Side-chain replacements in a minibinder against a GFA family protein

The site on this target, a GFA family protein from Alphaproteobacteria, poses a mixed chemical problem. A strand with exposed backbone groups runs among aliphatic side chains, arginines and polar loops, so a binder must cover nonpolar surface without leaving buried polar groups unpaired. The binder, a 94-residue miniprotein, approaches with its first helix and a strand of its own.

Target sequence: MTSEITGGCLCGGVRYRASGTPLNSRICHCRQCQKAVGAAFNARILFPADQVHLEGRHKTRHSSSDLLRGFCPDCGTSVFTHRLSSDWISVTAGSLDRP

Starting binder sequence: SELRRYYRPLVIIGAALEDFAREYFRRRGPSTSRYFNAALAAAGRELARELGFENFIVEVDEEDEEEARRILREDPEIREIFESVRRRYVRRHQ

Here is the predicted structure of the unmutated complex.
């Protein structure tokens, strides 16, 4: 069986499955991350974008020309961030099912 | 499993930075300044390096990168705060 990392938003409307080895994990103290997640820092785990499968209705918002932040429009949970130039997707640590 | 290797540094550094912030606030009062954010980033980066977290990154606003790179060297009080936290976490996690 292939190990999958799963998670999603508070209400269950946005879900993801990630396969393979993460690229890295990170903590970001920039102001945009602080505002996006409502916390002192944004903790995330990064995967190549083609290893992350999103389900459900999510919305995205550009933080810059190169960065999309994904969230659940129903409950507001910040779920993922997509860096377009490097084609990775990060998931927020708080959205993980079994950290 | 693979997830724990990437998740564990988030928990350890996150906890250490809470301890750092508490001591920072004790000495300098509460702060939401860019200087405080640079100090947090510098502390997190240095602790992550010492604990061997090679696939772990600490980010800060681009305009604060230079200060984050030099603050531990140039501010003795920030260095002192870092050392107090470092002793607890290096011993605990090595």
């Amino acid at each position: 069986m292939t190990s999958e990392i799963t998670g999603g938003c508070l209400c269950g409307g946005v879900r993801y499955r990630a396969s393979g080895t993460p690229l890295n994990s990170r903590i970001c103290h920039c102001r945009q991350c602080q505002k996006a997640v409502g916390a002192a820092f944004n903790a995330r785990i990064l995967f190549p974008a083609d290893q992350v499968h999103l389900e459900g209705r999510h919305k995205t918002r550009h933080s810059s020309s190169d960065l999309l932040r994904g969230f659940c429009p129903d409950c507001g949970t910040s779920v993922f961030t997509h860096r377009l130039s490097s084609d990775w997707i990060s998931v927020t640590a708080g959205s993980l099912d079994r950290p | 499993s693979e997830l724990r290797r990437y998740y564990r540094p988030l928990v350890i550094i996150g906890a250490a930075l809470e301890d750092f912030a508490r001591e920072y606030f004790r000495r300098r009062g509460p702060s939401t300044s860019r200087y405080f954010n640079a100090a947090l980033a510098a502390a997190g980066r240095e602790l992550a390096r010492e604990l061997g977290f090679e696939n772990f990154i600490v980010e800060v606003d681009e305009e604060d990168e230079e200060e984050a790179r030099r603050i531990l060297r140039e501010d003795p009080e920030i260095r002192e705060i870092f050392e107090s936290v470092r002793r607890r976490y290096v011993r605990r996690h090595q």

All structures here are predictions, and each outcome comes from comparing modelled interfaces, with nothing measured. Every trial alters the working design, meaning the best binder up to that point.

The first trial is p.Glu59Asp. The binder's Glu59 forms salt bridges with target Arg26 and Arg44, lies against Arg26 and Cys28, and pairs its backbone with Ile27 and His29. Computed binding is essentially unchanged, and Glu59 stays. Aspartate gives up the packing against Arg26 but keeps the salt bridges and backbone pairing, which suggests that side-chain length matters little here.

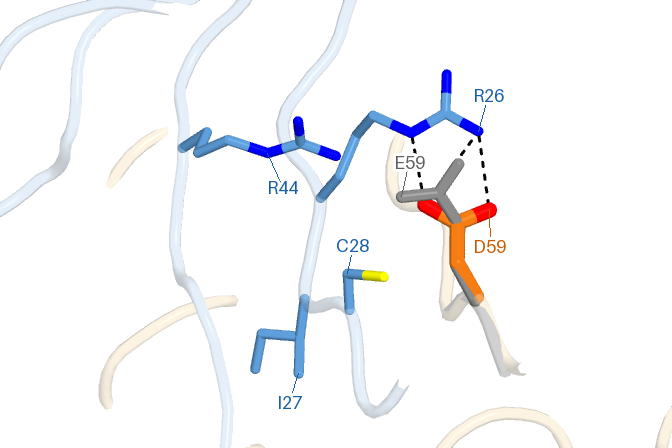
The p.Glu59Asp replacement beside target Arg26, Ile27, Cys28 and Arg44, with the old side chain gray, the new one orange and target residues blue. Each close-up shows one of several predicted models, with close polar atoms joined by dashes; a bond that most other predictions lack is treated as absent in the text.

In p.Leu10His, the binder gives up a helix leucine that rests on target Ser25, Arg26, Ile27, Ala43 and Ile45. The variant ranks lower and is dropped. Histidine hydrogen-bonds to the backbone of target Arg26 and Arg44 but leaves Ile27. These bonds probably do not repay the cost of burying a polar ring.

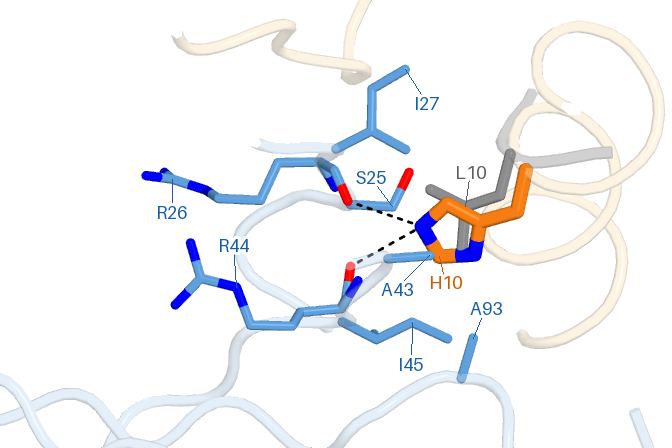
The p.Leu10His replacement among target Ser25, Arg26, Ile27, Ala43 and Ile45.

The replacement p.Phe56Asn removes a ring on the binder's strand that covers target Ile27. It is predicted to weaken binding and is not kept. Asparagine hydrogen-bonds to target Ser25 instead, apparently a poor exchange for nonpolar contact.

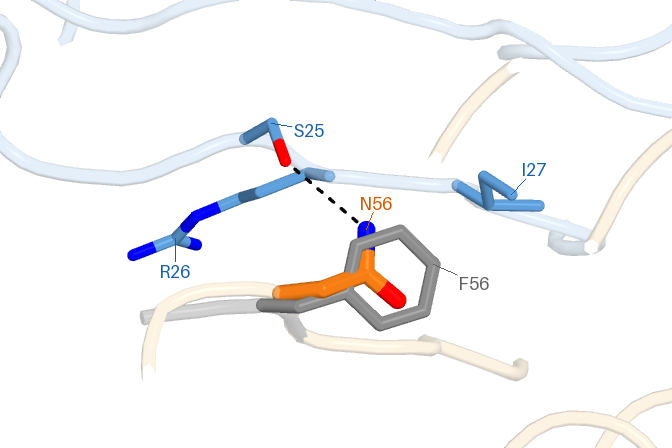
The p.Phe56Asn replacement with target Ser25, Arg26 and Ile27.

Next, p.Leu10Asp/p.Ile13Thr alters the same binder leucine along with Ile13, which also touches target Ile27. Computed binding falls sharply, so both original residues stay. Neither newcomer holds a steady contact with the target. Small polar groups plausibly cannot cover this nonpolar patch, although their separate costs are unknown.

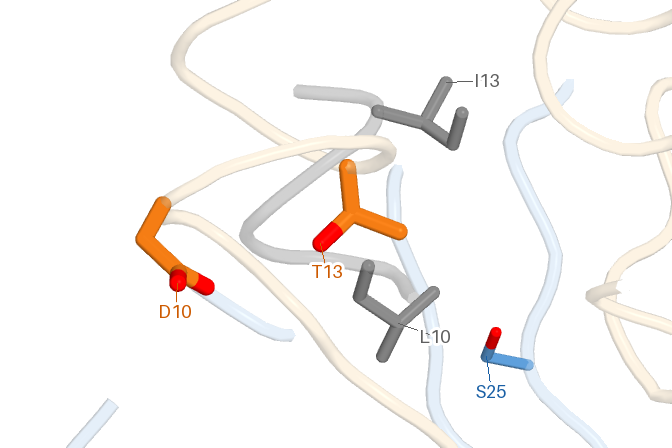
The p.Leu10Asp/p.Ile13Thr replacements near target Ser25, with the old binder laid onto the new pose.

The pair p.Arg45Glu/p.Asp64Glu concerns binder residues in the second and third helices, neither in steady contact with the target. The variant ranks about level with the working design, which stands. Both glutamates also stay clear of the target, probably explaining why even a charge reversal passes unnoticed.

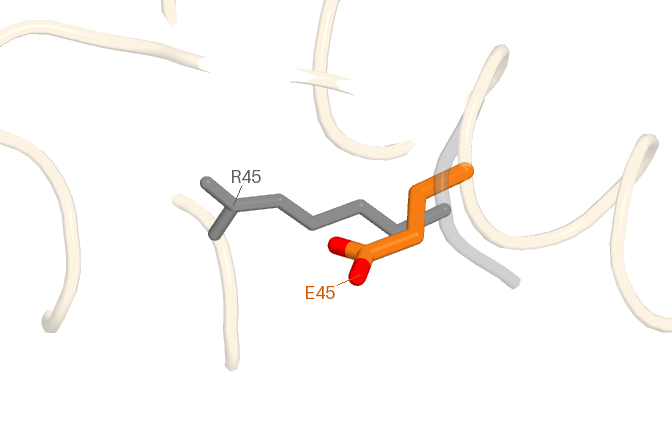
The p.Arg45Glu replacement, with no target residue close enough to draw.

The trial p.Tyr6Ser/p.Leu10Phe/p.Phe56Tyr/p.Ile57Thr spans helix and strand. The binder's Tyr6 lies on target Thr21, Pro22, Asn24 and Ile45, Leu10 and Phe56 meet at target Ile27, and Ile57 rests on target Asn24 and Arg26. The combination is computed to be strongly unfavorable and is discarded. The model cannot place this binder with confidence, so no new contacts can be read and no single replacement blamed.

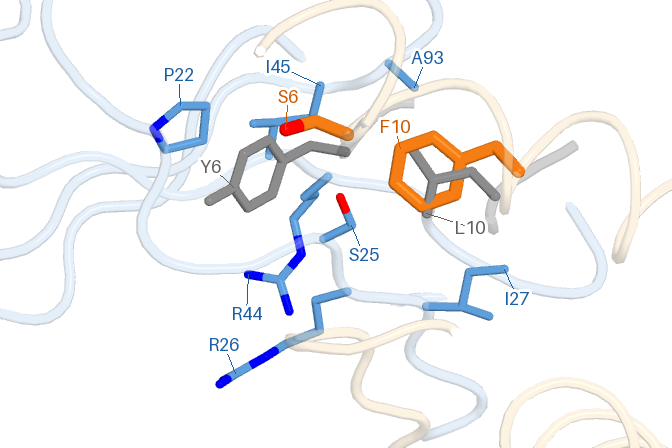
The p.Tyr6Ser/p.Leu10Phe replacements with target Pro22, Ser25, Ile27 and Ile45.

In p.Tyr6Phe/p.Leu40Arg, the binder changes Tyr6, which hydrogen-bonds to the backbone of target Pro22, and Leu40, a second-helix residue against target His29. The variant ranks higher and becomes the working design. Phenylalanine keeps the ring's packing without the bond to Pro22, while arginine lies against target His29 and hydrogen-bonds to it and to the backbone of Ala40. The hydroxyl seems dispensable and the arginine's reach may help, but the credit cannot be divided.

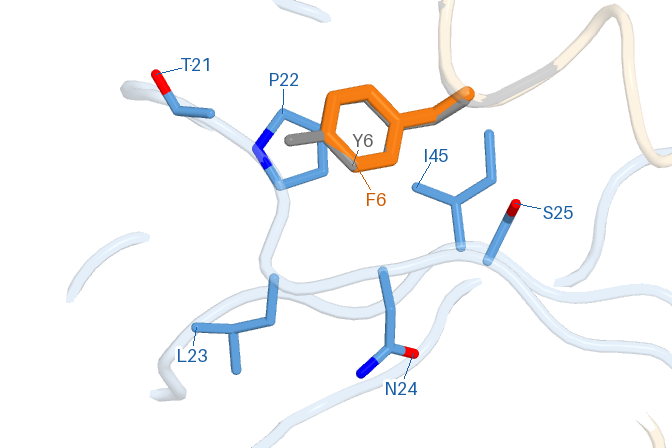
The p.Tyr6Phe replacement with target Thr21, Pro22, Asn24, Ser25 and Ile45.

The loop replacement p.Asp61Ser removes a binder carboxylate from a residue that touches target Cys30 and hydrogen-bonds to the backbone of Arg31. Computed binding goes up, and Ser61 is carried forward. Serine makes no steady contact. Elsewhere, binder Leu17 reaches target His29 and binder Val58 reaches target Ile27, while the hydrogen bonds from binder Arg40 and Glu59 to His29 lapse. The contacts offer no clear explanation, though the aspartate may have been costly to strip of water.

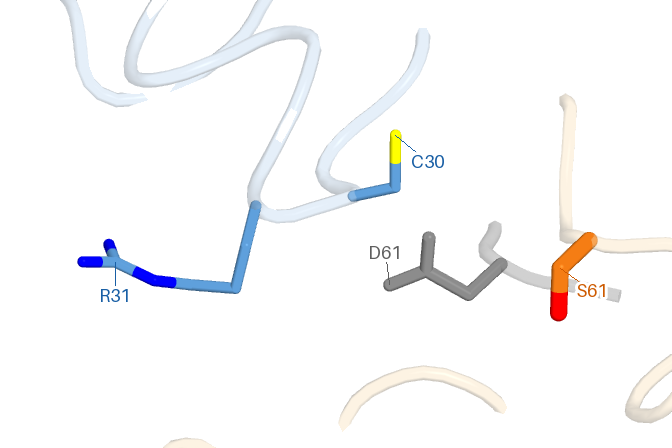
The p.Asp61Ser replacement beside target Cys30 and Arg31.

Just before the binder's strand, p.Asn55Thr changes a residue that touches target Asn24 and pairs its backbone with Ser25. Predicted binding holds steady, and the working design keeps Asn55. Threonine preserves both interactions, as is reasonable when the hydrogen bonding belongs to the main chain.

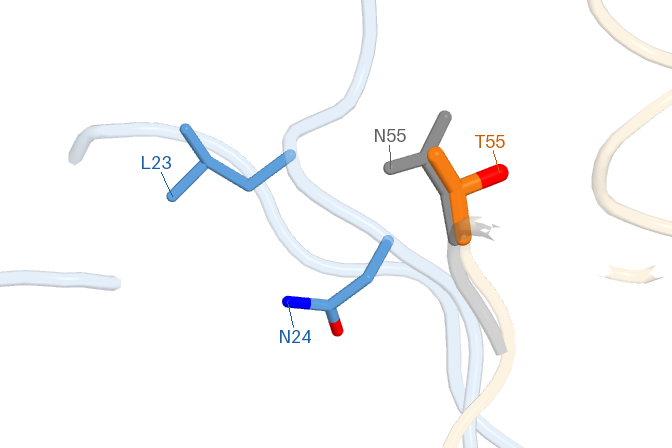
The p.Asn55Thr replacement beside target Leu23 and Asn24.

With p.Ile57Ser, the binder shortens a strand residue that lies across target Asn24 and Arg26 and pairs with the backbone of Ser25 and Ile27. This variant is expected to be a weaker binder and is set aside. The pairing survives but the side-chain packing disappears, implying that the branched hydrocarbon contributes even against polar neighbors.

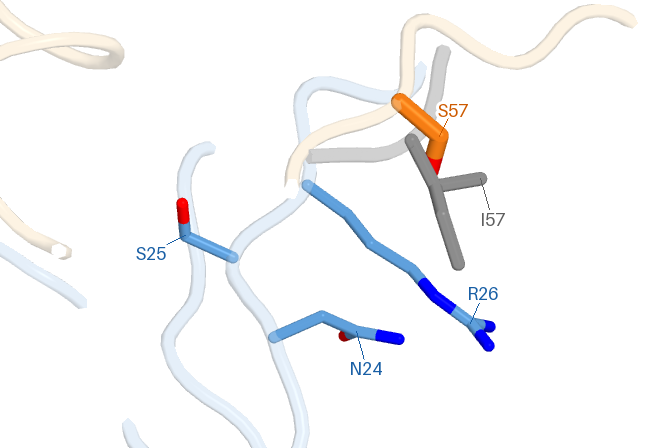
The p.Ile57Ser replacement with target Asn24, Ser25 and Arg26.

In p.Glu18Asp/p.Arg40Gln, the binder's Glu18 only grazes target Ala40, while its Arg40 rests on target His29. Computed binding goes down, and neither replacement is retained. Aspartate has no steady contact, and glutamine still meets His29, though binder Leu17 no longer does. Poorer coverage of the histidine is one possible cause.

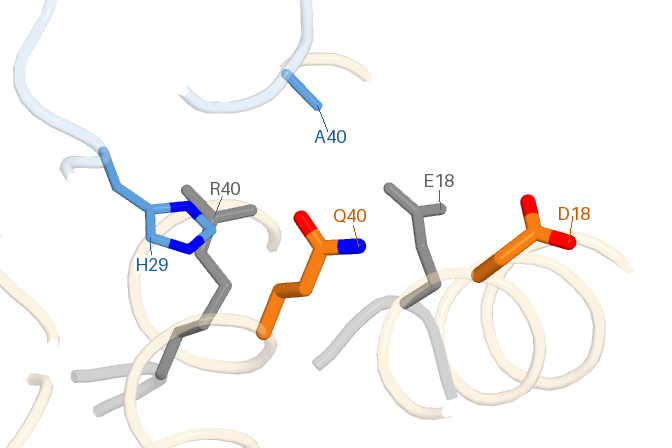
The p.Glu18Asp/p.Arg40Gln replacements near target His29 and Ala40.

The set p.Arg5Trp/p.Leu10Phe/p.Arg40Pro/p.Glu59Asp alters binder residues that respectively brush target Thr21, sit between Ser25 and Ile45, lean on His29, and bridge to Arg26 and Arg44. It ranks far lower and is abandoned. Tryptophan finds no steady partner, aspartate keeps the salt bridges, and proline still touches His29. Phenylalanine extends to target Arg44 and Ala93, while binder Phe6 loses target Ile45 and binder Ile13 loses target Ile27. Crowding by the ring, or a proline within a helix, could be responsible.

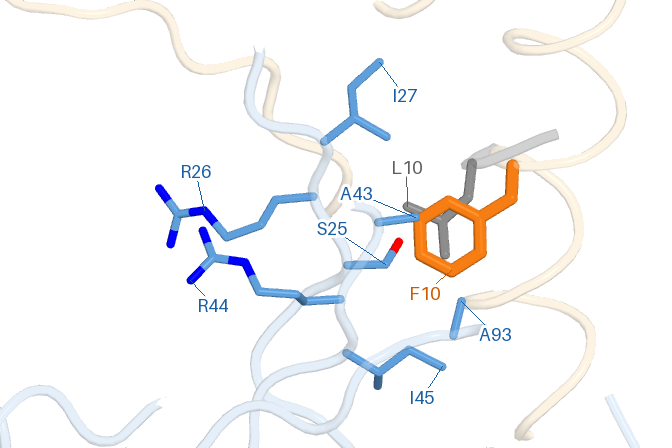
The p.Leu10Phe replacement among target Ser25, Ile27, Arg44, Ile45 and Ala93.

The following trial is p.Tyr7Leu/p.Leu10Ile/p.Asn55Thr/p.Ser61Ile. The binder's Tyr7 touches target Ala93, Leu96 and Pro99, and its Leu10 touches target Ser25, Arg26, Ala43 and Ile45. Binder Asn55 adjoins target Asn24, and Ser61 has no steady partner. Together the replacements are predicted to strengthen binding, and all enter the working design. Leu7 now covers target Ile45, Leu96 and Pro99, Ile10 covers target Ser25, Ile27 and Ala43, and Ile61 meets target Cys30. Thr55, neutral alone, keeps the earlier contacts. Better aliphatic fit is a likely reason, though none of the other replacements is isolated.

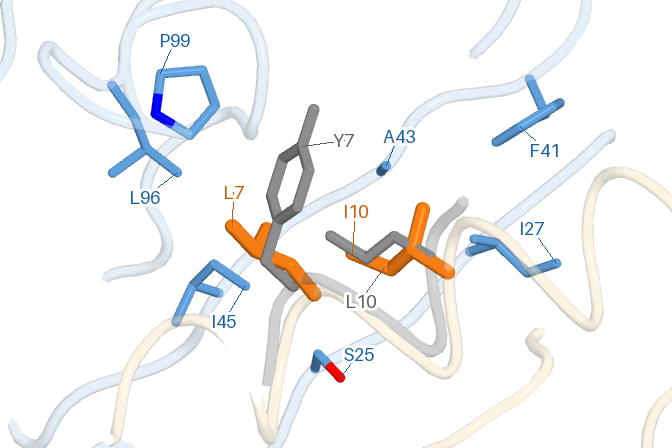
The p.Tyr7Leu/p.Leu10Ile replacements with target Ile27, Ala43, Ile45, Leu96 and Pro99.

Along the first helix, p.Glu2Arg/p.Leu3Met/p.Phe6Asp/p.Leu17Phe changes binder Glu2, which lacks steady contacts, Leu3 on target Ile5 and Leu96, Phe6 on target Thr21, Pro22, Asn24 and Ser25, and Leu17 on target His29. The result is expected to be a much weaker binder and is not adopted. Arginine stays unengaged, methionine loses Leu96, and aspartate packs only against Pro22. Phe17 adds target Ile27 and Phe41, but binder Thr55 loses its backbone pairing. Exchanging a well-packed ring for a charge is a plausible contributor.

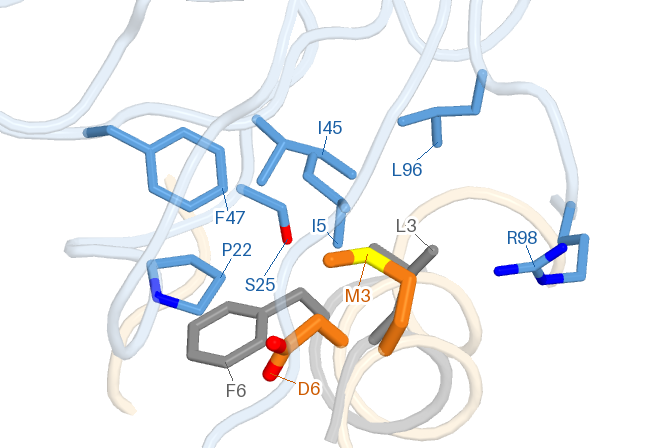
The p.Leu3Met/p.Phe6Asp replacements with target Ile5, Pro22, Ser25 and Leu96.

In p.Phe6Tyr/p.Tyr35Ser/p.Arg40Glu/p.Ile61Asp, the binder changes Phe6 beside target Pro22, Tyr35 with no steady contact, Arg40 on target His29 and Ile61 on target Cys30. Computed binding drops steeply, leaving the working design as it was. Tyr6 and Asp61 recover their bonds to the backbone of target Pro22 and Arg31, Glu40 hydrogen-bonds to target His29, and Ser35 remains unengaged. Added hydrogen bonds are thus no guarantee of improvement. The aspartate is one suspect, since its earlier removal was favorable.

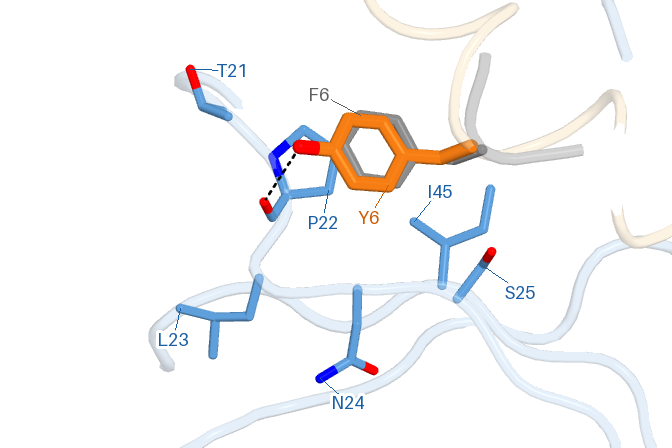
The p.Phe6Tyr replacement with target Thr21, Pro22, Asn24 and Ser25.

The set p.Leu3Trp/p.Phe6Leu/p.Leu7Trp/p.Asn37Phe changes the binder leucines that share target Leu96, the ring beside target Pro22, and an asparagine that skims target His29 and Cys30. It is computed to be highly unfavorable and is rejected. Trp3 has no steady contact, Leu6 trades target Thr21 for Ile45, Trp7 trades target Ile45 for Ala93, and Phe37 meets target Arg31. Binder Thr55 again comes unpaired, so the bulky rings may shift the helix and disturb the adjoining strand.

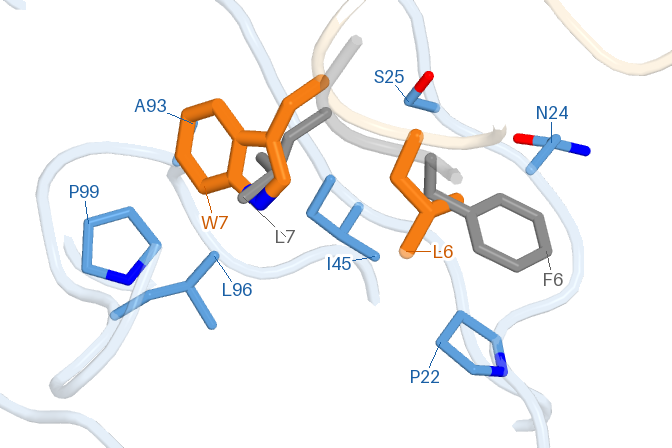
The p.Phe6Leu/p.Leu7Trp replacements with target Pro22, Ile45, Ala93, Leu96 and Pro99.

The replacement p.Phe56Asn returns in a binder whose Phe56 now spans target Ser25, Arg26 and Ile27. This time it ranks far lower, and phenylalanine stays. Asparagine scarcely reaches Arg26, and binder Leu3, Phe6 and Ile10 each lose a contact, suggesting that the ring also helps seat the helix.

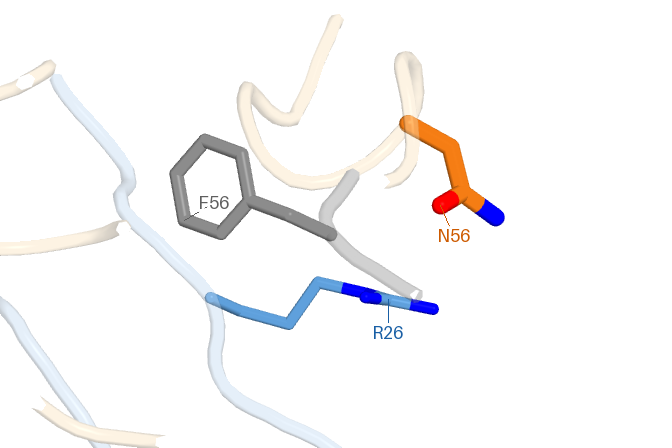
The p.Phe56Asn replacement near target Arg26, with the old binder laid onto the new pose.

Taken alone, p.Arg40Pro replaces the binder arginine lying against target His29. It is predicted to weaken binding greatly and is not kept. Proline still touches His29, so the contacts explain little. Lacking a backbone amide hydrogen, it probably distorts the second helix, and it may also account for much of the loss in the earlier set containing it.

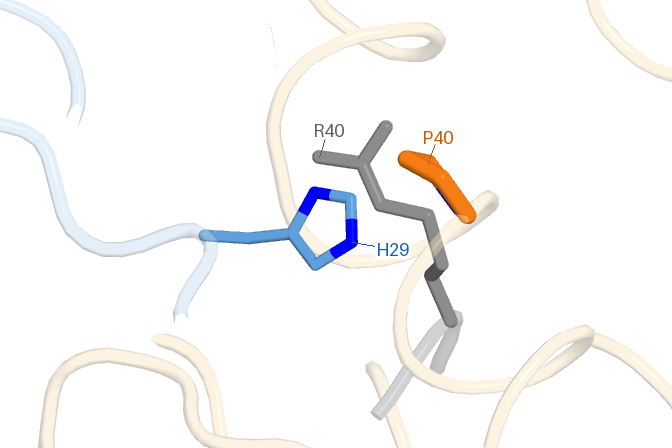
The p.Arg40Pro replacement beside target His29.

The best design overall is therefore p.Tyr6Phe/p.Tyr7Leu/p.Leu10Ile/p.Leu40Arg/p.Asn55Thr/p.Asp61Ile. It ranks far higher than the starting binder, and its interface is predicted with confidence.

Final binder sequence: SELRRFLRPIVIIGAALEDFAREYFRRRGPSTSRYFNAARAAAGRELARELGFETFIVEVIEEDEEEARRILREDPEIREIFESVRRRYVRRHQ

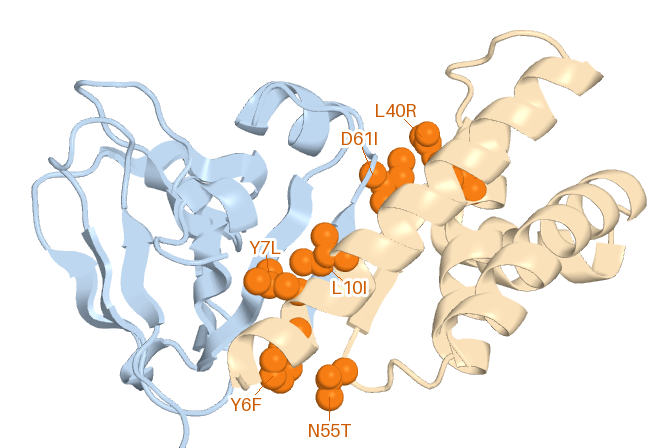
The whole final complex, with the target pale blue, the binder pale orange and side chains that differ from the start as orange spheres.

The predictions favor a binder that pairs its backbone with target Ser25 and Ile27 and surrounds that pairing with fitted nonpolar side chains. The clearest preferences are for Phe56 over target Ser25, Arg26 and Ile27, Ile57 across target Asn24 and Arg26, and an aliphatic residue at binder position 10 near target Ala43. Binder position 59 accepts either acid opposite target Arg26 and Arg44, and position 55 accepts asparagine or threonine.

Evidence from combined replacements also favors binder Phe6 against target Pro22, leucines at binder positions 3 and 7 around target Leu96, binder Arg40 on target His29, and binder Ile61 on target Cys30. The predictions argue against polar side chains at binder positions 10, 56 and 57, aspartate at 61 and proline at 40, and less certainly against oversized rings on the contact face of the first helix. At this site, a new side-chain hydrogen bond is seldom expected to compensate for lost nonpolar packing.